Antibody variants against an AlpA family phage regulatory protein

The target is an AlpA family phage regulatory protein: MAKETIPTSGMIRPKRLAELLGVSESTIWRKAKNGTLPRPVKLSERVAAFDAVEINRWLAERREVA

The starting antibody Fv (heavy chain H:, light chain L:, each numbered sequentially; target residues carry no prefix): VH: QITLKESGPTLVKPTQTLTLTCTVSGFSLTKYNVNWIRQPPGKALEWLGVITLAGITLYNAAFMSRLTITKDNSKNQVVLTMNNMDPVDTATYYCAREDRLDDSEIIQYWGQGTLVTVSS VL: DIQMTQSPSSLSASVGDRVTITCKASQDIDDELAWYQQKPGKAPKLLIYDASRRLTGVPDRFSGSGYGTDFTFTISSLQPEDIATYFCQQYDDFSLTFGQGTKLEIK

Backbone model:
């Protein structure tokens, strides 16, 4: 059983972020819209994803900082 | 049947580290998030943090400097560690599982709770 | 953190009375609010989620309403077994917060 981790760089698809956080994809979008989660980056006209650096910064504010 | 049960010491001295174990049954820790919540006597519930099915942790900012949540999926155990306990940390400690209701994640299944008293 | 302010802090009512408890959020939380019942010495029991949706098995006399910042919980006809503390909880933010509770007593 491989341990799952948040990527440290690059882009994270909304469905993948939902899987990692244990929430529905609808929850990801609601929280991005209301500002409690970093807003997604538009990759193309129809595709959005989350910046891994921004997600990790967001997590650090809610986890112990070294 | 879904159950959660908290276990650990009921009396802790100031400055000591509290370690509580939540043992779960009837579901897999690889599929559900588990939260820790406490309730000081006669006061409001306080959310401490969550460990997600993937092992990601999110903590309440007020506690995150002294709080660690870990889990062992194969042992069905979620562990809370809280350093530098103080008498104000006296509370009933609960572990609780989220349920998905209409695309929302809401705490529905609670352990019975364990009272931890912090005193000299 | 989103602060949840609940009123009243305590309430005394007779069997058959209509009981109303309110929660106010410090910011807009849409409908992402739950109501719990807690009896002495017991863990909380979920009654209402998404402001107005009754969990399966919860009696019809319990209801909730509201959107945004102002939320209401109602017991339409108080029963003796409804003696408990009731509190709201928001889940709009990942950092969950709870109202301080309303202790409901009979007479």
């Amino acid at each position: 059983m491989a341990k799952e981790t948040i990527p440290t760089s690059g882009m994270i698809r909304p469905k993948r972020l939902a899987e990692l956080l244990g929430v529905s994809e609808s929850t990801i979008w609601r929280k991005a819209k209301n500002g409690t989660l970093p807003r997604p980056v538009k990759l193309s006209e129809r595709v959005a994803a989350f910046d891994a650096v921004e997600i990790n910064r967001w997590l650090a504010e809610r986890r112990e900082v070294a | 049947q879904i159950t959660l049960k908290e276990s650990g010491p009921t009396l802790v001295k100031p400055t000591q580290t509290l370690t509580l174990t939540c043992t779960v049954s009837g579901f897999s820790l690889t599929k559900y998030n588990v939260n820790w919540i406490r309730q000081p006597p006669g006061k409001a519930l306080e959310w401490l943090g969550v460990i997600t099915l993937a092992g990601i942790t999110l903590y309440n900012a007020a506690f995150m400097s002294r709080l660690t949540i870990t889990k062992d999926n194969s042992k069905n155990q979620v562990v809370l560690t809280m350093n530098n306990m103080d008498p104000v940390d006296t509370a009933t400690y609960y572990c609780a599982r989220e349920d998905r209701l209409d695309d929302s994640e809401i705490i529905q299944y609670w352990g019975q709770g364990t009272l931890v008293t912090v005193s000299s | 953190d989103i602060q949840m302010t609940q009123s009243p802090s305590s309430l005394s009512a007779s069997v058959g009375d209509r009981v109303t408890i309110t929660c106010k959020a410090s910011q807009d939380i849409d409908d992402e609010l739950a109501w719990y019942q807690q009896k002495p010495g017991k863990a909380p029991k979920l009654l209402i989620y998404d402001a107005s949706r009754r969990l399966t098995g919860v009696p019809d006399r319990f209801s909730g309403s509201g959107y945004g910042t102002d939320f209401t919980f109602t017991i339409s006809s108080l029963q003796p077994e409804d003696i408990a503390t009731y509190f709201c909880q928001q889940y709009d933010d990942f950092s969950l917060t709870f109202g301080q509770g309303t202790k409901l007593e009979i007479k």

All structures and binding outcomes here are computed predictions, and none has been measured in an experiment.

What does H:Thr57→Ser do, given that this CDR-H2 threonine only grazes the target's Arg62 and Arg63?

Prediction: Computed binding stays about the same, and the starting antibody remains the working design. Serine grazes the same arginines, while H:Ile56 gains contact with Leu20 and H:Leu58 loses the target's Trp58 and Arg62. The threonine's methyl group seems dispensable.

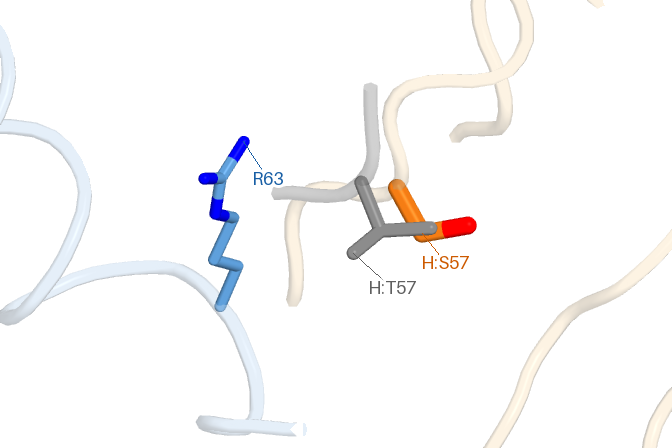
H:Thr57→Ser near the target's Arg63, with the old side chain gray, the new one orange and target residues blue. Each close-up shows one of several predicted models, with close polar atoms joined by dashes; some don't hold up in repeat predictions, and the text doesn't count them.

H:Thr52, in CDR-H2, hydrogen-bonds to the backbone of Leu20 and rests against Leu21. How does H:Thr52→Asn fare?

Prediction: The modelled interface deteriorates, and the swap is dropped. Asparagine bonds to the backbones of both leucines, but H:Asn33 loses its bond to Leu21, and H:Ala54 comes away from Glu4 and Leu20. The longer side chain probably gains its bond at its neighbors' expense.

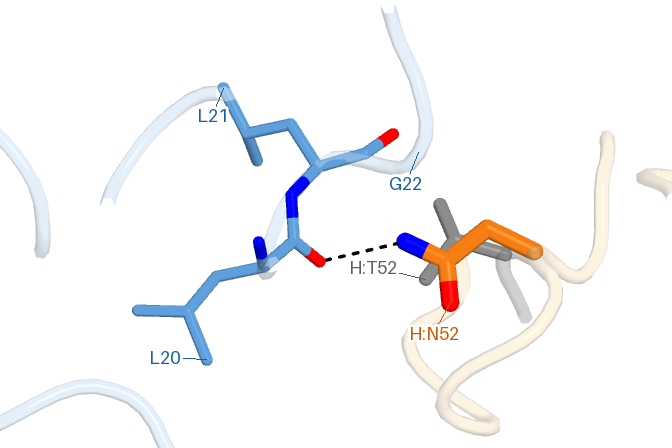
H:Thr52→Asn beside the target's Leu20, Leu21 and Gly22.

What follows from H:Thr30→Val, at a CDR-H1 position with no steady target contact?

Prediction: The variant performs about the same in silico and is not kept. Valine makes no lasting contact either, which likely explains why trading a hydroxyl for a methyl matters so little.

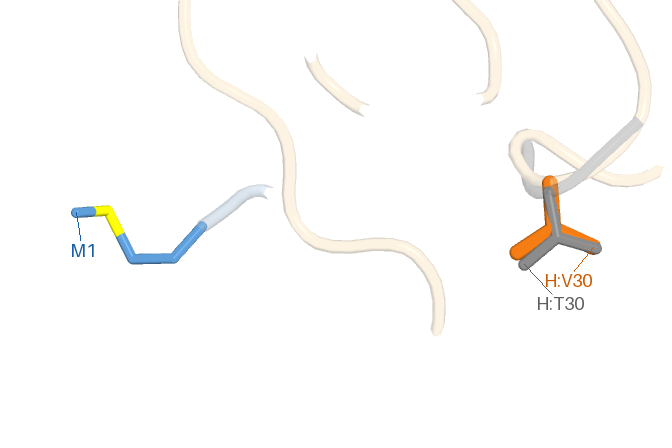
H:Thr30→Val with the target's Met1.

In CDR-H3, H:Arg100 hydrogen-bonds to the backbone of Val23 and lies against Val23 and Ser24. What is the effect of H:Arg100→Gly?

Prediction: Computed binding goes down sharply, so arginine stays. The variant cannot be placed reliably on the target, leaving no new contacts to read. Glycine removes the whole side chain and may also make the loop too flexible.

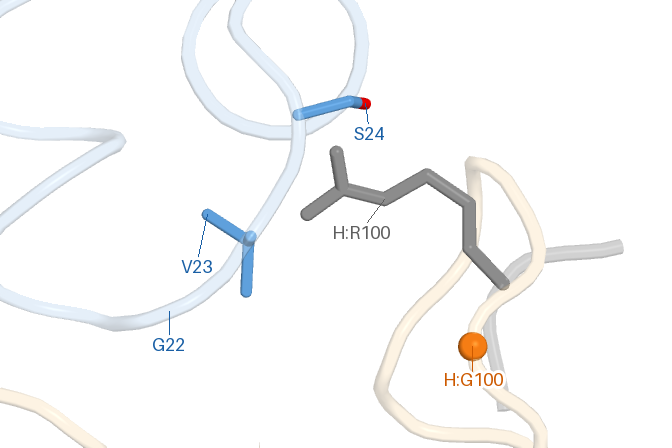
H:Arg100→Gly beside the target's Gly22, Val23 and Ser24.

H:Glu105, also in CDR-H3, touches Val23 and hydrogen-bonds to Thr27 and the backbone of Ser24. What happens with H:Glu105→Leu?

Prediction: This variant is a far poorer predicted binder and is discarded. No trustworthy bound arrangement emerges. Leucine's side chain cannot form hydrogen bonds, so it would probably leave the polar groups of Ser24 and Thr27 without a partner.

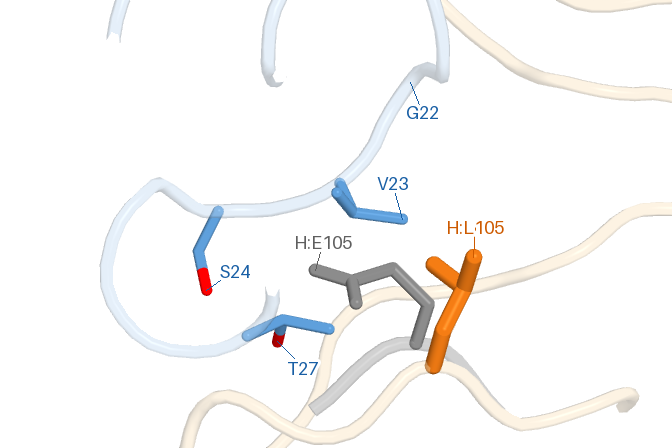
H:Glu105→Leu with the target's Gly22, Val23, Ser24 and Thr27.

How does H:Thr57→Ala fare, removing the hydroxyl from the residue that brushes Arg62 and Arg63?

Prediction: Computed binding holds roughly level, and threonine stays. Alanine brushes only Arg63. H:Ala54 gains a backbone bond to Glu4 and H:Ile56 reaches Leu20, while H:Leu58 loses the target's Trp58 and L:Asp93 loses Thr36. As the serine variant suggested, this side chain appears to contribute little.

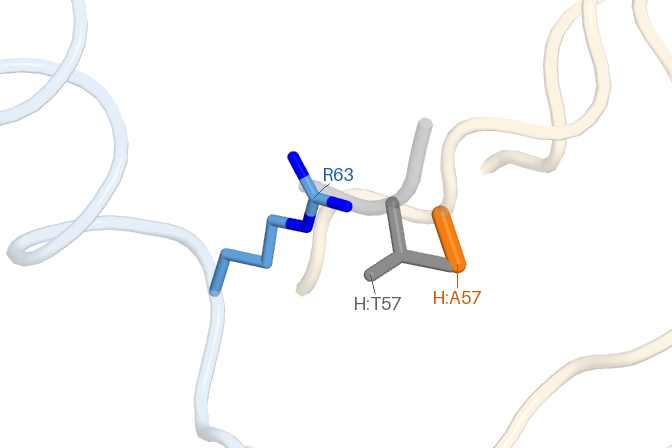
H:Thr57→Ala near the target's Arg63.

What does H:Glu105→Tyr do, putting a phenol in place of the carboxylate that bonds to Ser24 and Thr27?

Prediction: The swap is predicted to weaken binding and is set aside. Tyrosine touches Val23 and Ser24 and keeps the Ser24 backbone bond, but not the bond to Thr27. H:Asp103 gains bonds to Ser24 and Ser26, yet H:Asn33 loses its bond to Gly22 and H:Arg100 lets go of Val23. The hydroxyl may replace part of glutamate's bonding, as leucine cannot, while the ring disturbs its neighbors.

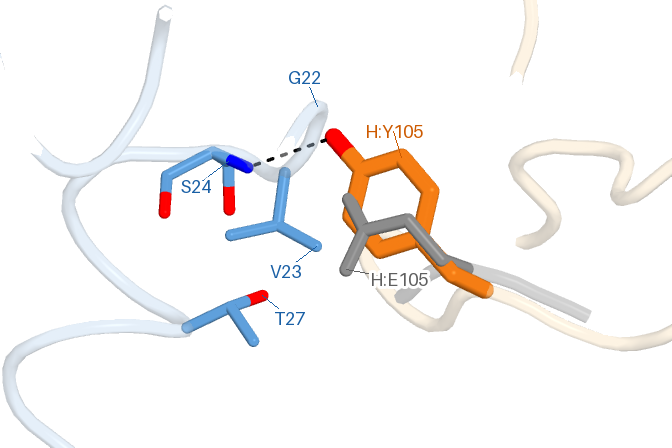
H:Glu105→Tyr with the target's Gly22, Val23, Ser24 and Thr27.

H:Leu58, in CDR-H2, sits against the target's Trp58 and Arg62. What comes of H:Leu58→Ile?

Prediction: The variant is about as good a predicted binder, and the working design is unchanged. Isoleucine keeps both contacts and adds Leu59, while H:Ile56 picks up Leu20. Reshaping a nonpolar side chain of the same size seems to make little difference here.

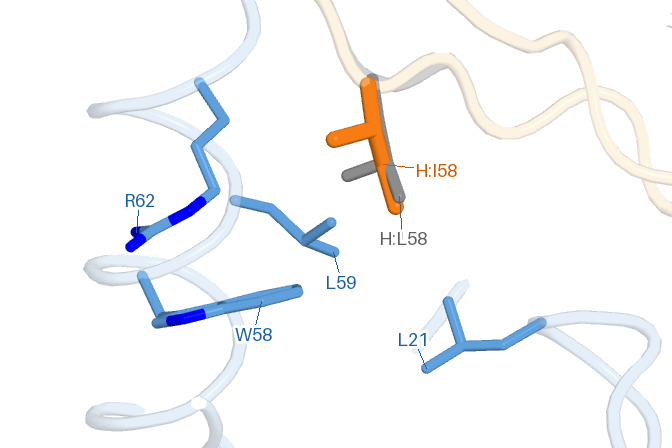
H:Leu58→Ile among the target's Leu21, Trp58, Leu59 and Arg62.

In CDR-L3, L:Asp93 rests on Thr36. How does L:Asp93→Ile compare?

Prediction: It underperforms in silico and is dropped. Isoleucine only skims Lys31 and Thr36, and L:Phe94 loses its contact with Lys31. A branched, nonpolar residue may suit this polar patch less well than a small acid near the lysine.

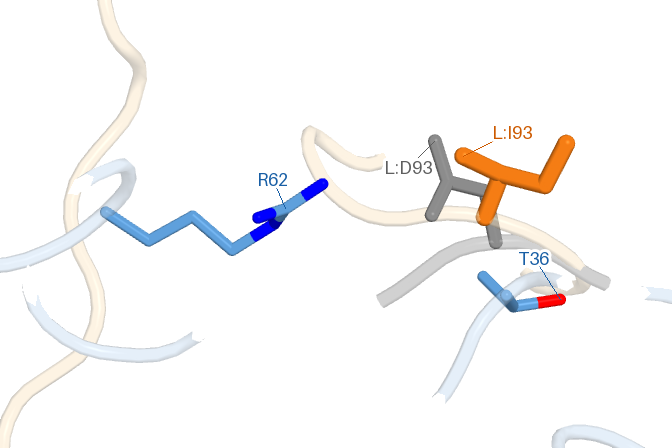
L:Asp93→Ile with the target's Thr36 and Arg62.

What happens with H:Leu58→Trp, which puts a large aromatic ring where leucine meets the target's Trp58 and Arg62?

Prediction: The modelled interface improves, and H:Trp58 enters the working design. The ring lies against Leu21 and Arg62 and no longer against the target's Trp58. H:Ile56 gains Leu59, H:Arg100 bonds to the backbone of Gly22, and L:Phe94 reaches Leu37. Tryptophan probably fills this largely hydrophobic area more fully than leucine or isoleucine.

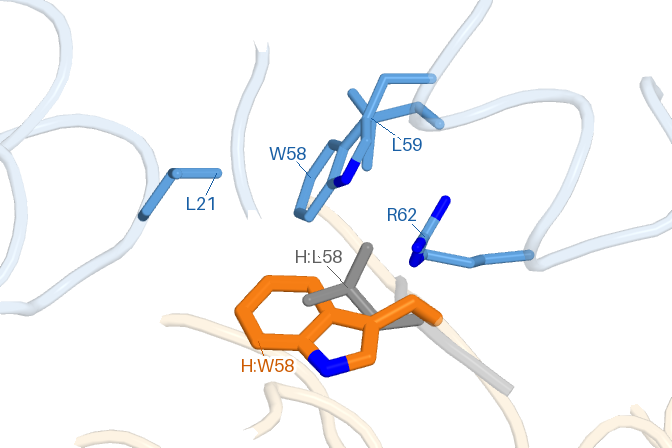
H:Leu58→Trp among the target's Leu21, Trp58, Leu59 and Arg62.

H:Ala54, in CDR-H2, touches Glu4 and Leu20. What is the effect of H:Ala54→Gly?

Prediction: Computed binding goes down, so alanine stays. Glycine forms a backbone-to-backbone bond with Glu4, and H:Ile56 gains Leu20, but alanine's packing is gone. The missing methyl group, or a looser loop, likely costs more than the bond returns.

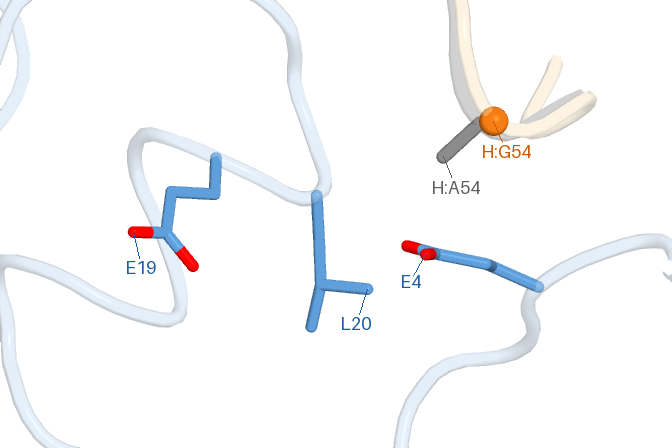
H:Ala54→Gly beside the target's Glu4, Glu19 and Leu20.

In CDR-H1, H:Asn33 lies against Gly22 and hydrogen-bonds to the backbones of Leu21 and Gly22. What does H:Asn33→Tyr do?

Prediction: The swap is predicted to weaken binding greatly and is rejected. The variant has no dependable modelled position on the target. Tyrosine is probably too large for a site so close to the target's backbone, and it cannot reproduce the amide's bonds.

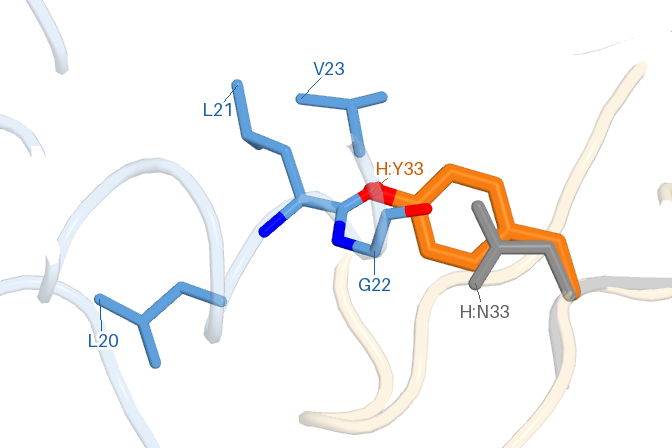
H:Asn33→Tyr, laid onto the working design's pose, with the target's Leu20, Leu21, Gly22 and Val23.

H:Thr52→Val keeps the shape of the residue that touches Leu21 but replaces the hydroxyl that bonds to Leu20. How does it fare?

Prediction: The modelled interface deteriorates severely, and threonine stays. Valine still touches Leu21 but makes no hydrogen bond. H:Ala54 gains a backbone bond to Leu20, H:Ile56 reaches Arg63 and H:Trp58 meets the target's Trp58, while H:Arg100 loses its Gly22 bond and L:Phe94 loses Leu37. Together with the asparagine variant, this suggests that the position needs both small size and a hydrogen-bonding group.

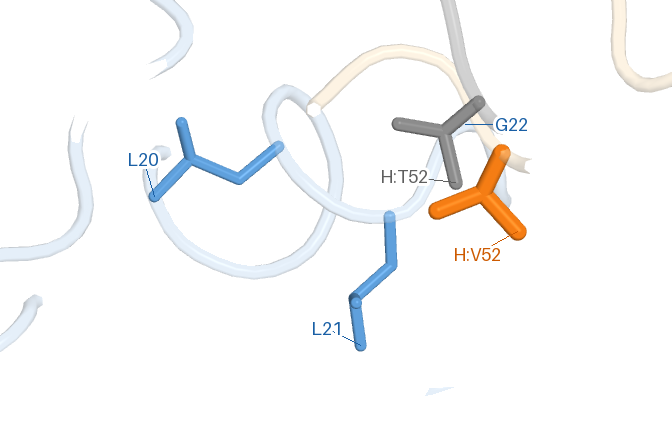
H:Thr52→Val beside the target's Leu20, Leu21 and Gly22.

In the working design, L:Glu32 of CDR-L1 forms salt bridges with Arg30 and Lys31. What follows from L:Glu32→Ser?

Prediction: The variant is a poorer predicted binder and is not kept. Serine has no stable target contact, although H:Ile56 gains Leu20 and Leu21. Short and uncharged, serine presumably cannot engage the two basic residues on this helix.

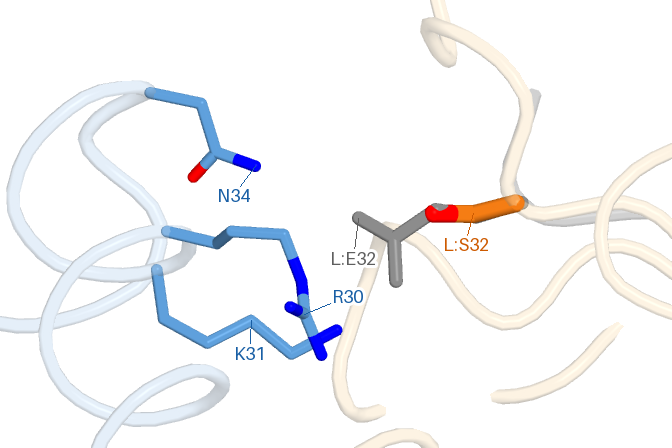
L:Glu32→Ser with the target's Arg30, Lys31 and Asn34.

H:Ile56, in CDR-H2, nestles against Ile6 and Leu59. What comes of H:Ile56→Leu?

Prediction: It underperforms in silico, so isoleucine stays. Leucine keeps Ile6 but trades Leu59 for Leu20. Since the two side chains match in size, the position of the branch probably decides the fit.

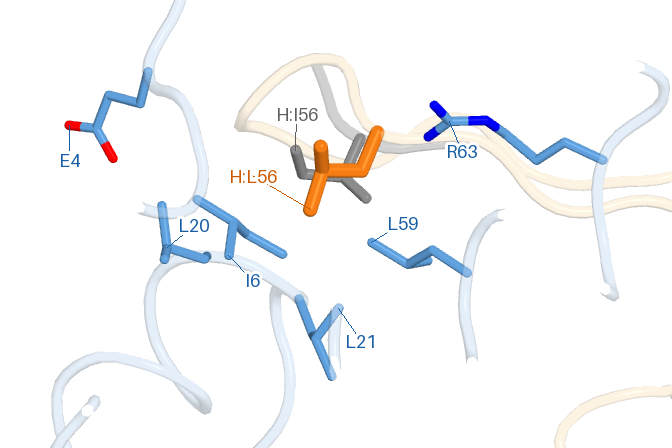
H:Ile56→Leu among the target's Ile6, Leu20, Leu21 and Leu59.

What does H:Ala54→Val do, enlarging the side chain that touches Glu4 and Leu20?

Prediction: Computed binding is essentially unchanged, and the swap is not carried forward. Valine keeps both contacts, H:Ile56 gains Leu20, and H:Leu53 loses Gly22. Given the glycine result, a small side chain seems useful here, with no benefit from extra bulk.

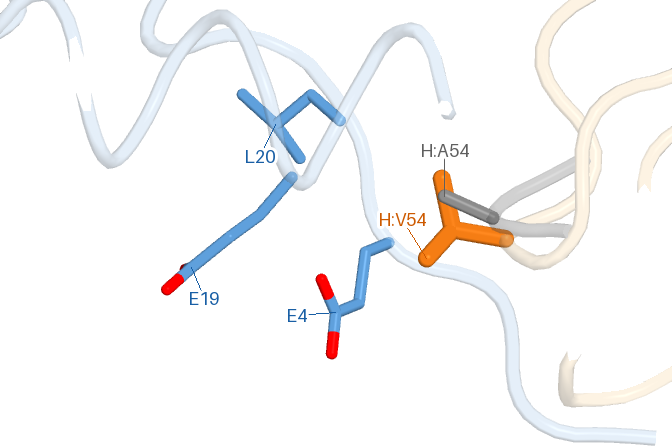
H:Ala54→Val beside the target's Glu4, Glu19 and Leu20.

L:Asp92, in CDR-L3, hydrogen-bonds to Asn34 and, through its own backbone, to Lys31. What happens with L:Asp92→Asn?

Prediction: Computed binding goes up, and L:Asn92 joins the working design. Asparagine keeps the backbone bond to Lys31 but loses the bond to Asn34, and H:Arg100 loses its bond to Val23. These contacts do not explain the gain.

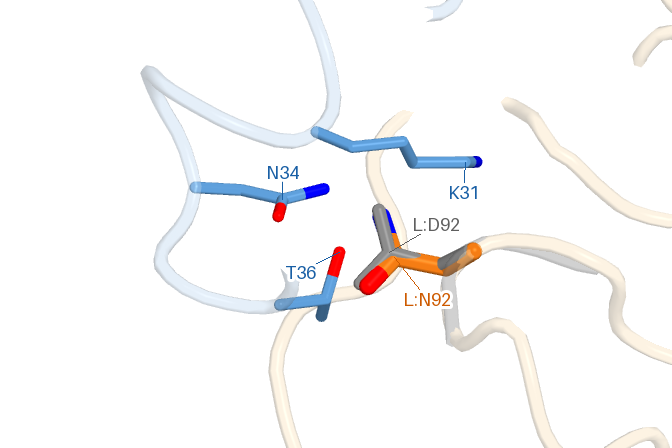
L:Asp92→Asn with the target's Lys31, Asn34 and Thr36.

H:Leu53, in CDR-H2, leans on Gly22. How does H:Leu53→Lys fare?

Prediction: The swap is predicted to strengthen binding and is kept. Lysine still touches Gly22 and also reaches Glu19. Its long carbon chain can pack much as leucine does, and its positive charge may suit the glutamate, although no salt bridge is modelled.

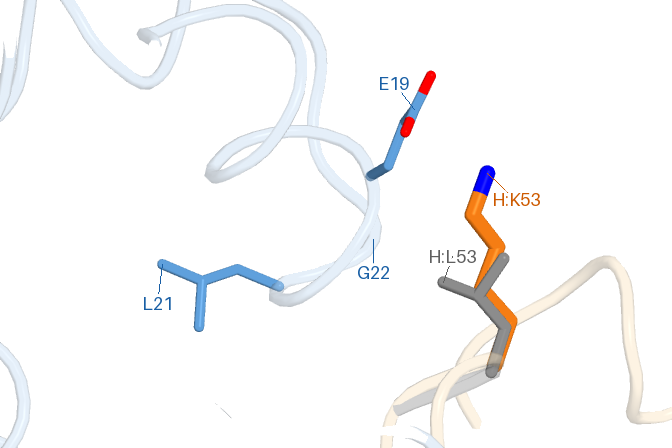
H:Leu53→Lys beside the target's Glu19, Leu21 and Gly22.

The best design overall carries H:Leu58→Trp + L:Asp92→Asn + H:Leu53→Lys. It far outperforms the starting antibody in silico, and its interface is predicted with confidence.

Its sequence: VH: QITLKESGPTLVKPTQTLTLTCTVSGFSLTKYNVNWIRQPPGKALEWLGVITKAGITWYNAAFMSRLTITKDNSKNQVVLTMNNMDPVDTATYYCAREDRLDDSEIIQYWGQGTLVTVSS VL: DIQMTQSPSSLSASVGDRVTITCKASQDIDDELAWYQQKPGKAPKLLIYDASRRLTGVPDRFSGSGYGTDFTFTISSLQPEDIATYFCQQYNDFSLTFGQGTKLEIK

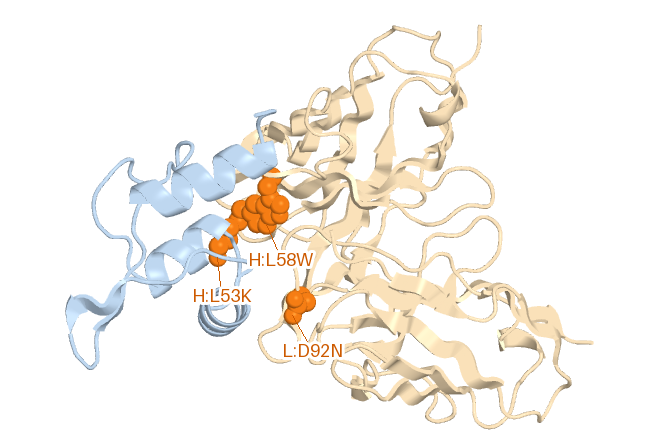
The whole final complex, with the target pale blue, the binder pale orange and the side chains that differ from the start as orange spheres.

The predictions favor a binder that meets the target's stretch from Leu20 to Thr27, especially its backbone, with well-fitted polar side chains: a compact amide at H:Asn33, a small hydroxyl residue at H:Thr52, a long side chain at H:Arg100 and a carboxylate at H:Glu105. The largest predicted losses come at these positions.

Around them, the predictions favor a large aromatic at H:58 against Leu21, isoleucine at H:56 against Ile6 and Leu59, alanine or valine at H:54, and lysine at H:53 near Glu19. On the light chain, they favor glutamate at L:32 facing Arg30 and Lys31, aspartate over isoleucine at L:93 and, for unclear reasons, asparagine at L:92. H:30 and H:57 tolerate the swaps tried.

The changes to avoid, by these predictions, are removing hydrogen-bonding groups that face the target's backbone, crowding those sites with larger residues, cutting H:54 or H:100 down to glycine, and giving up the acid at L:32.